# A minibinder against a PadR transcription regulator

The target, a PadR N-terminal domain-containing protein from the TACK group: MFYHHERHFDCHYRRRGPGHSIMPVRGLLHLAILKIVKEGPTYGSEIQRILKERFSIDVPRAIIYSLLQRLEGHGLLVSTWDTSGRGPARRVYRITEEGEDYLKDALEKLSQVRDMIDRLTSS

The starting binder, 70 residues long: SLPVPERLRAELDGLLRTLRADPSEAVIDAVFAGFVRIGYALQRDEPDDEELLRIFFDAYSEFEDIVDAN

This is the structural model for those sequences.
């Protein structure tokens, strides 16, 4: 490896289970971002903060910005520059109608999976 | 001997080649962990380098394309 790396990197490598069927945080990350943006127009550093504080998801800003760019490229988000504050200009993301429909459908499917999991794990 | 951008590209390309060869859930998780590690290193060491951030963005977007295709 030519680039220096963290000597300690404990994200995900403890997740070893039968068949690896447990949905990792990675697989839900784009939905969490869409849900945050749906609740109100926001920007990348605020999304990182909310992911960490509400969802216990700790990922670098560069991954969040890449996912935001990807979601915008698929038409699920749009962004504009906000220069109205006293600080530097910020790119503010808003959910589109297509993004709201996508999120609604995805959350309904996840709710069905949650209900099945609840039945499987109840004593 | 390689400049920093070329070393970053080589490392990210290595992660992507590993994933393309075996897009199993275990490899997806390991490669994602690699992206997280490199992303934090960039955030710590080169937070404002637009070229390095673009290289990372493009590689991570390809990671997601591969995952979506499998």
């Amino acid at each position: 490896m030519f680039y220096h790396h963290e000597r300690h990197f404990d994200c995900h490598y403890r997740r070893r289970g039968p068949g690896h069927s447990i949905m990792p945080v990675r697989g839900l990350l784009h939905l969490a971002i869409l849900k945050i943006v749906k609740e109100g127009p926001t920007y990348g550093s605020e999304i990182q903060r909310i992911l960490k504080e509400r969802f216990s998801i700790d990922v670098p800003r560069a991954i969040i910005y890449s996912l935001l760019q990807r979601l915008e490229g698929h038409g699920l988000l749009v962004s504009t520059w906000d220069t109205s504050g006293r600080g530097p200009a910020r790119r503010v993301y808003r959910i589109t109608e297509e993004g709201e429909d996508y999120l609604k459908d995805a959350l309904e499917k996840l709710s069905q999976v949650r209900d099945m999991i609840d039945r499987l794990t109840s004593s | 001997s390689l400049p920093v951008p070329e070393r970053l590209r080589a490392e990210l390309d290595g992660l992507l080649r590993t994933l393309r060869a075996d897009p199993s859930e275990a490899v997806i998780d390991a490669v994602f962990a690699g992206f997280v590690r490199i992303g934090y290193a960039l955030q710590r060491d080169e937070p404002d380098d637009e070229e390095l951030l673009r290289i990372f963005f493009d590689a991570y977007s390809e990671f997601e394309d591969i995952v979506d295709a499998n």

Let's begin with the site. The target offered a largely nonpolar patch of Val59, Pro60, Ala62, Ile63 and Leu67, bordered by Arg26, Arg61 and Arg70. The binder met it with its second and third helices. Every structure and binding effect here was computed by a prediction model, and none was measured. Each mutant was built on the best binder so far, the current lead.

## Ala41Met

Binder Ala41, in the second helix, grazed target Tyr3. By the model's reckoning, the mutant bound as well as the starting design. The pose shifted, and methionine found no lasting contact despite its length.

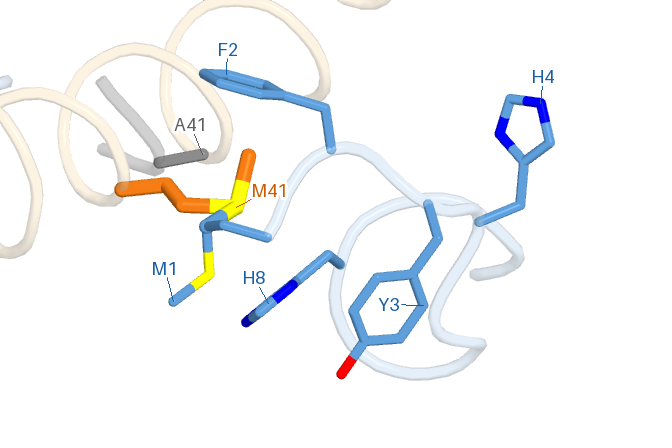
Ala41Met near target Tyr3 and His4, with the old side chain gray, the new one orange and target residues blue. Each close-up shows one of several predicted models, with close polar atoms joined by dashes; the discussion ignores those that don't recur across predictions.

## Phe32Ser/Gln43Glu

In the same helix, Phe32 rested on target Arg26, while Gln43 lay against target Arg61 and hydrogen-bonded to its backbone. The binding prediction came back unchanged. Serine hardly reached Arg26, but glutamate added a salt bridge to Arg61 and a hydrogen bond to target Gln48. A loss and a gain may have cancelled.

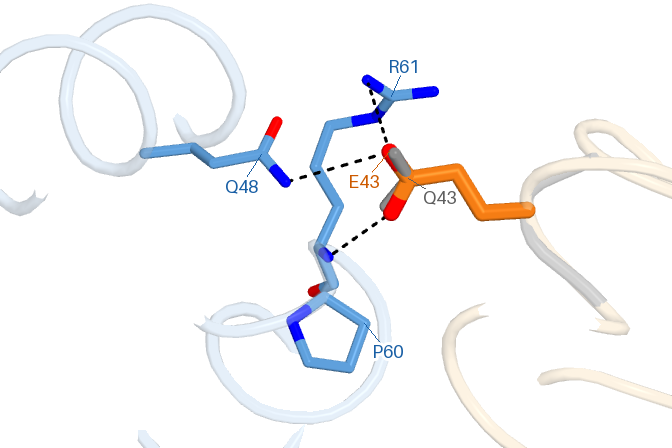
Gln43Glu with target Gln48, Pro60 and Arg61.

## Arg7Met/Ala41Gly

Arg7, in the first helix, had no steady target contact, and Ala41 only brushed target Tyr3. Compared with the current lead, this mutant showed a large loss of predicted affinity. No reliable pose emerged. Glycine might have destabilized the helix, but the contacts offered no explanation.

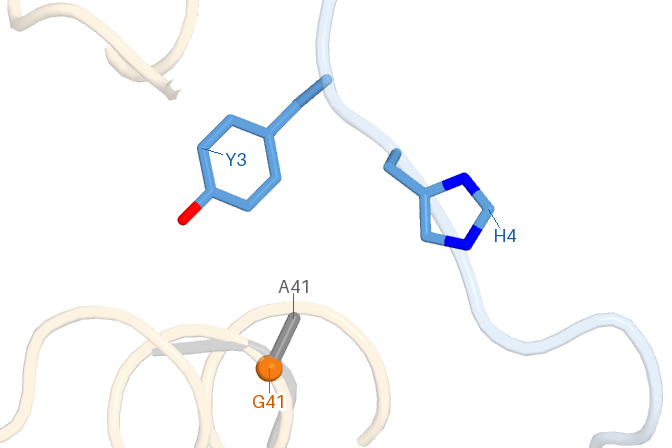
Ala41Gly near target Tyr3 and His4.

## Arg7Trp

Here the binder's noncontacting Arg7 was replaced alone. The model rated the mutant level with the current lead. Tryptophan did not engage the target either, so the arginine appeared dispensable.

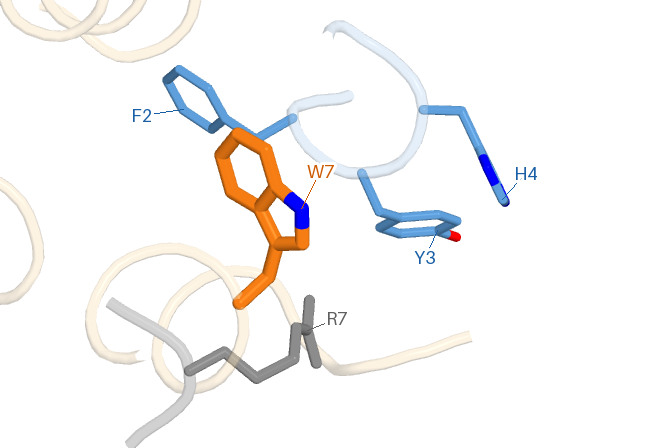
Arg7Trp near target Phe2, Tyr3 and His4.

## Phe32Tyr

Next, the ring resting on target Arg26 received a hydroxyl. The prediction was improved binding, making this the current lead. Tyr32 touched both Arg26 and target Ile63. In the shifted pose, binder Glu25 gained a salt bridge to Arg26, while binder Tyr40 let go of target Asp58. Tyrosine plausibly suited this border between charged and nonpolar surface.

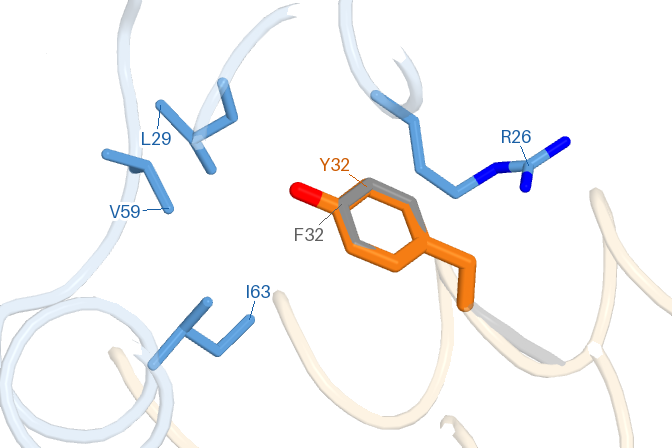
Phe32Tyr with target Arg26, Leu29, Val59 and Ile63.

## Phe56Met

Phe56, in the third helix, covered target Ala62 and Ile63. Against the current lead, the mutant lost predicted affinity. Methionine reached the same residues, but Tyr32 left Ile63 and the bridge from Glu25 broke. Phenylalanine's particular shape may have kept the surrounding interface aligned.

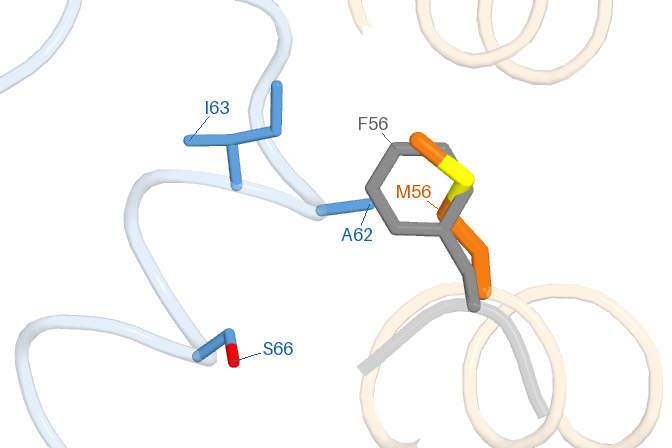
Phe56Met with target Ala62, Ile63 and Ser66.

## Glu25Val/Val36Leu

Along the second helix, Glu25 paired with target Arg26 and Val36 touched target Pro60. The model judged this mutant a weaker binder than the current lead. Leucine also reached target Val59, but Val25 made no lasting contact, binder Asp29 lost its own bridge to Arg26, and Tyr32 left Ile63. Either the missing charge or the added bulk could have been responsible.

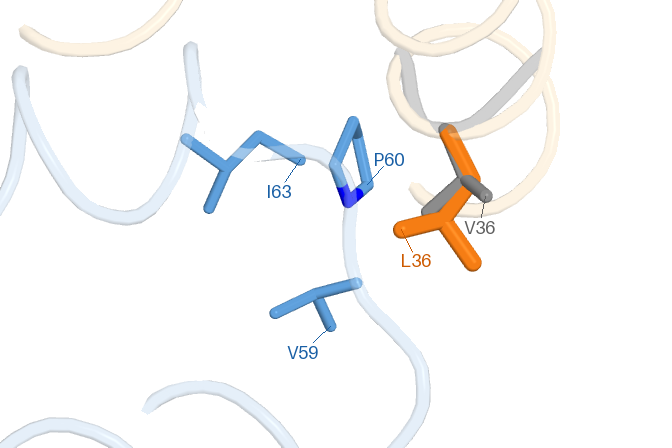
Val36Leu with target Val59, Pro60 and Ile63.

## Phe56Tyr/Asp68Glu

Phe56 sat on target Ala62 and Ile63, and Asp68 formed a salt bridge with target Arg70. Predicted binding fell sharply. Both replacements were chemically modest, yet the model could not place the binder confidently, leaving no contacts to explain the drop.

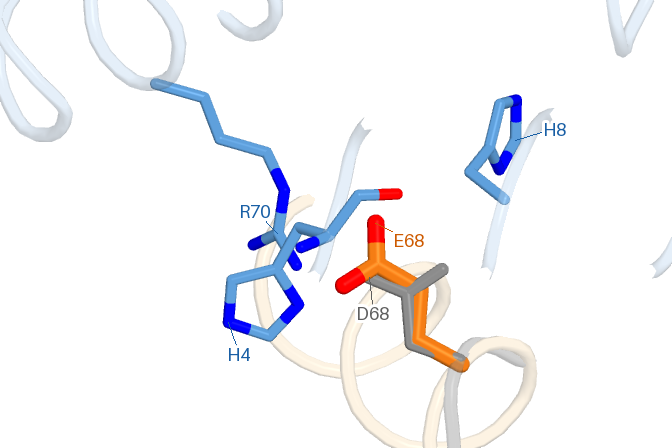
Asp68Glu near target His4, His8 and Arg70.

## Asp29Val/Tyr40Lys

Asp29 paired with target Arg26, while Tyr40 lay over target Val59 and Pro60, hydrogen-bonding to the Val59 backbone. Relative to the current lead, computed affinity declined. Lysine bridged to target Asp58 but gave up Val59. Both bridges from positions 25 and 29 to Arg26 vanished, as did Tyr32's contact with Ile63. New charge pairs, including binder Glu64 with Arg26, apparently could not compensate.

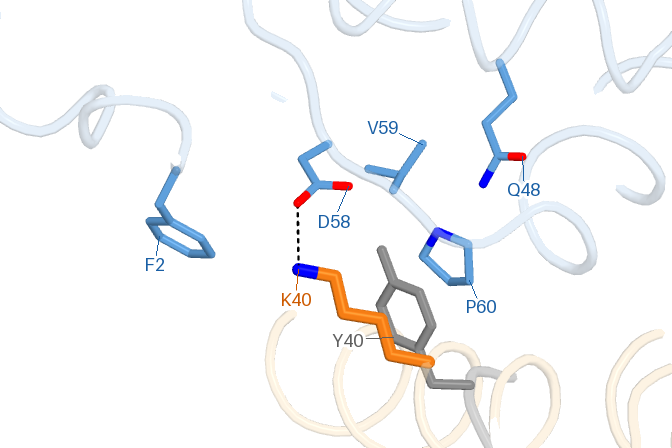
Tyr40Lys with target Asp58, Val59 and Pro60.

## Glu25Tyr/Tyr32Ile

Both original residues met target Arg26, and Tyr32 also touched Ile63. By the model's estimate, the mutant bound far more weakly than the current lead. Tyr25 found no steady partner, isoleucine kept only Arg26, and Asp29's bridge broke as the pose moved. Losing charge pairing and aromatic reach together probably loosened this end of the interface.

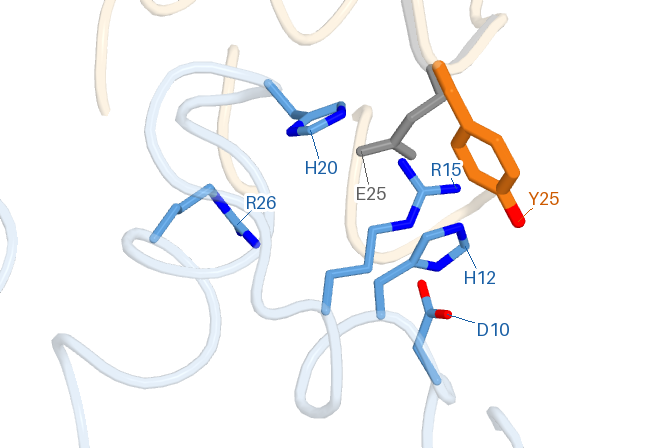
Glu25Tyr near target His12, Arg15 and Arg26.

## Tyr40His/Phe56Tyr

Tyr40 covered the target's Val59 and Pro60, and Phe56 its Ala62 and Ile63. The prediction was weakened binding. Histidine moved the backbone hydrogen bond from Val59 to Asp58. Tyr56 kept phenylalanine's partners, but Tyr32 lost Ile63 and binder Tyr60 lost target Leu67. A hydroxyl may have fitted poorly at position 56, although histidine could share the blame.

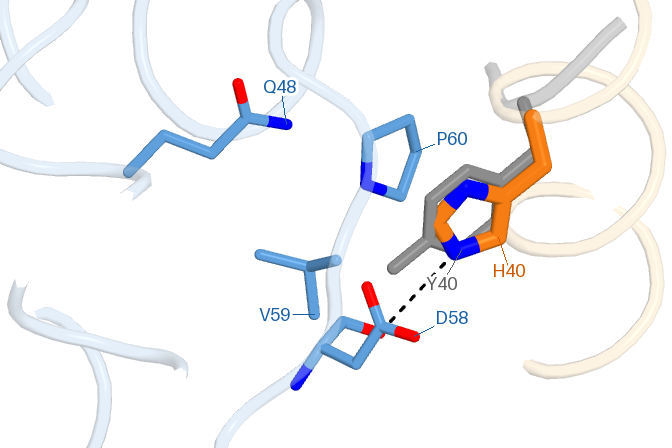
Tyr40His with target Asp58, Val59 and Pro60.

## Gln43Glu/Arg54Gln

By now Gln43 hydrogen-bonded to target Gln48 as well as the Arg61 backbone, while Arg54, in the third helix, skimmed target Gln69. The mutant gained predicted affinity and became the current lead, carrying both replacements forward. Glutamate kept those bonds and again formed a salt bridge with Arg61, whereas Gln54 had no steady contact. The bridge was a likely contributor, but removing a positive charge near an arginine-rich surface could also have helped.

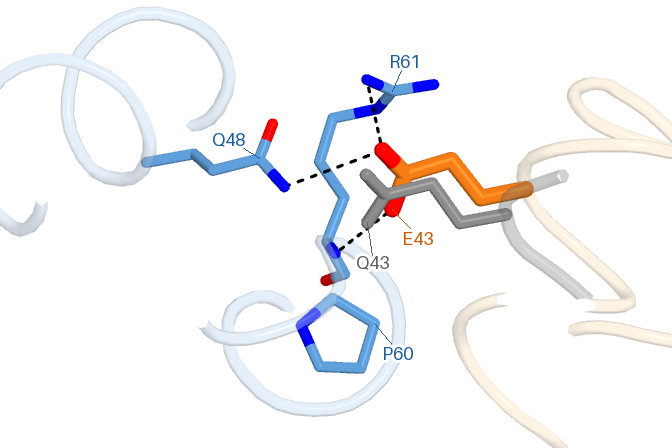
Gln43Glu beside target Gln48, Pro60 and Arg61.

## Phe63Met

The binder's Phe63, in the third helix, leaned on target Arg26. The model considered the mutant as good a binder as the current lead. Methionine dropped that contact, and Val36 traded target Pro60 for Ile63. This ring seemed to contribute little.

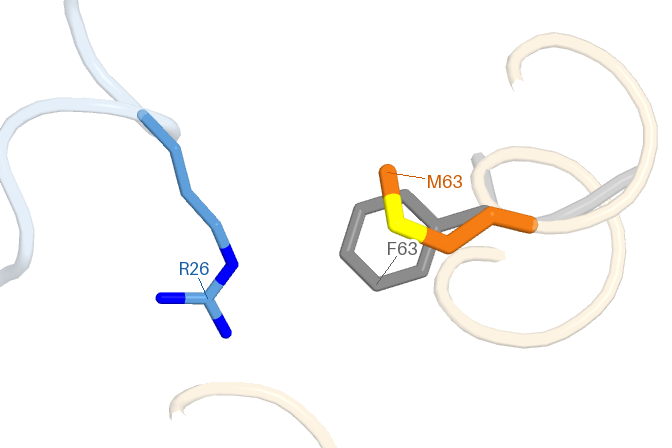
Phe63Met near target Arg26.

## Phe57Ile/Glu64Ala

In the third helix, Phe57 spanned target Ala62, Tyr65 and Ser66, and Glu64 lay against target Arg70 without a salt bridge. Predicted binding improved, and the pair joined the current lead. Isoleucine kept only Ser66, while binder Leu53 took over Ala62 and Tyr65. Alanine still touched Arg70. Smaller side chains may have let the helix settle more comfortably, though neither was tested alone.

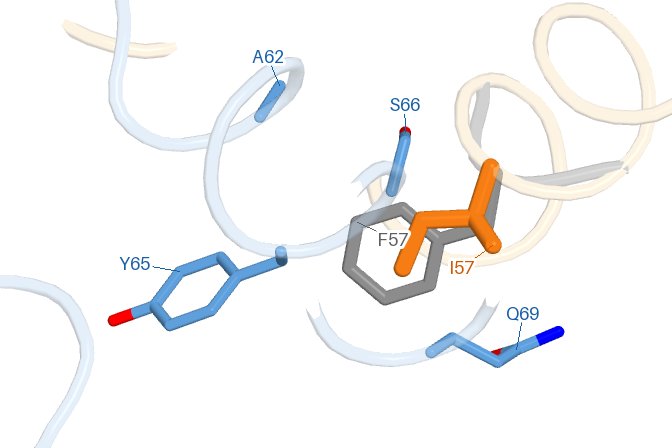
Phe57Ile with target Ala62, Tyr65 and Ser66.

## Tyr32Val/Phe56Trp

These two binder rings shared target Ile63, with Tyr32 also on Arg26 and Phe56 on Ala62. Compared with the current lead, modelled affinity dropped steeply. Valine scarcely met Arg26, and Asp29's bridge disappeared. Tryptophan kept its partners, but Tyr60 came off target Ile63 and Ser66. Shrinking one side chain while enlarging the other probably unseated the binder.

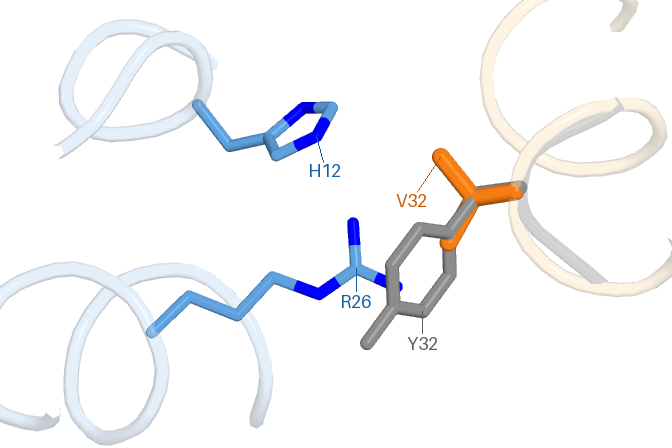
Tyr32Val near target His12 and Arg26.

## Asp65Trp/Asp68Tyr

Near the binder's C-terminus, both aspartates formed salt bridges with target Arg70. The model rated this mutant weaker than the current lead. Tryptophan only grazed Arg70, and tyrosine turned to target Gly27 and the Arg26 backbone. Ala64 also lost Arg70. Neutral rings were apparently poor substitutes for charge pairing here.

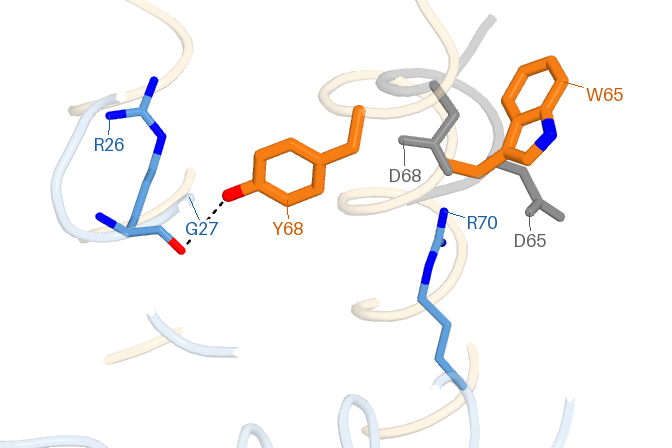
Asp65Trp/Asp68Tyr with target Arg26, Gly27 and Arg70.

## Gly14Ile/Ala33Lys

In the current lead, neither Gly14 in the first helix nor Ala33 in the second steadily touched the target. Predicted binding was unchanged. The pose moved and binder Ser61 gained a backbone hydrogen bond to target Ser66, but both new side chains stayed outside the interface, presumably why they mattered little.

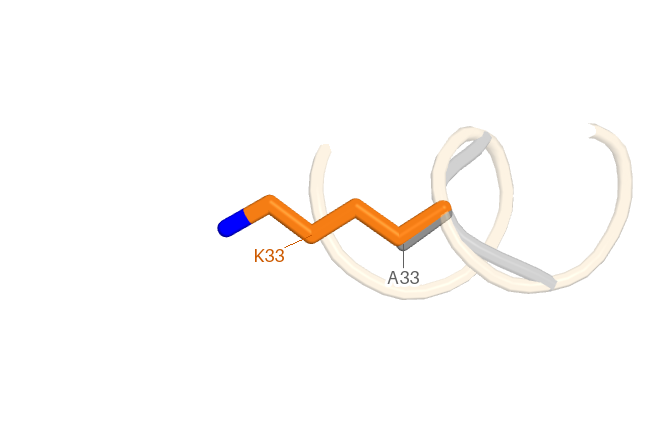
Ala33Lys, with no target residue close enough to draw.

## Ala30Leu/Arg37Gln

Ala30 and Arg37, both in the second helix, likewise lacked lasting target contacts. Against the current lead, computed affinity held level. Leucine just brushed target Tyr13, and glutamine found no partner, so these positions too seemed peripheral.

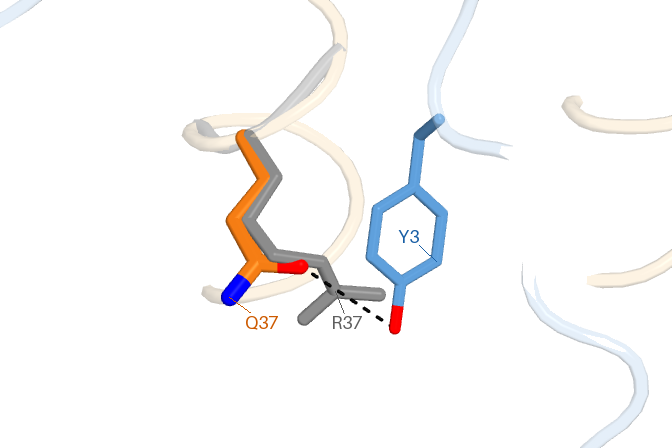
Arg37Gln near target Tyr3.

## What this target wants from a binder

The best design carried Phe32Tyr/Gln43Glu/Arg54Gln/Phe57Ile/Glu64Ala. It was predicted to bind far better than the start, with a confidently modelled interface.

Its sequence: SLPVPERLRAELDGLLRTLRADPSEAVIDAVYAGFVRIGYALERDEPDDEELLQIFIDAYSEFADIVDAN

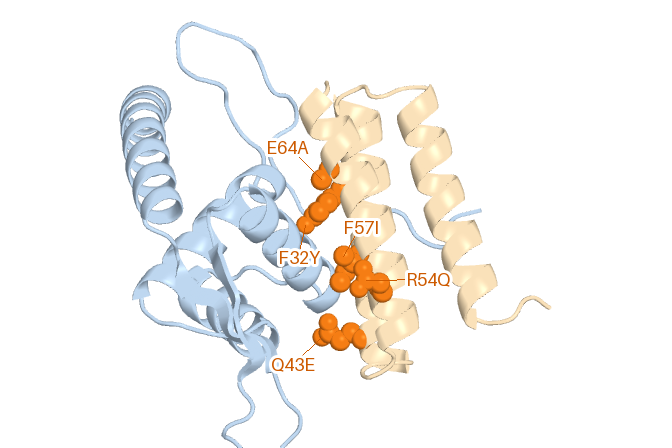
The final complex, with the target pale blue, the binder pale orange and side chains differing from the start as orange spheres.

So what did the predictions favor? First, acidic side chains facing the target's arginines: binder Glu25 and Asp29 at Arg26, Glu43 at Arg61, and Asp65 and Asp68 at Arg70.

Second, they favored well-fitted rings between those charges. Binder Tyr32 linked target Arg26 and Ile63, Tyr40 covered Val59 and Pro60, Phe56 covered Ala62 and Ile63, and Tyr60, never varied, lay across Ile63, Ser66 and Leu67. Beside them, aliphatic Leu53 and Ile57 and a small Ala64 sufficed.

The predictions argued against trading those acids for hydrophobic residues, putting isoleucine or valine at position 32, or replacing Tyr40 or Phe56, although only Phe56Met isolated such a loss. Bulk added outside the interface brought no predicted gain, and a new contact was a poor bargain when its neighbors lost theirs.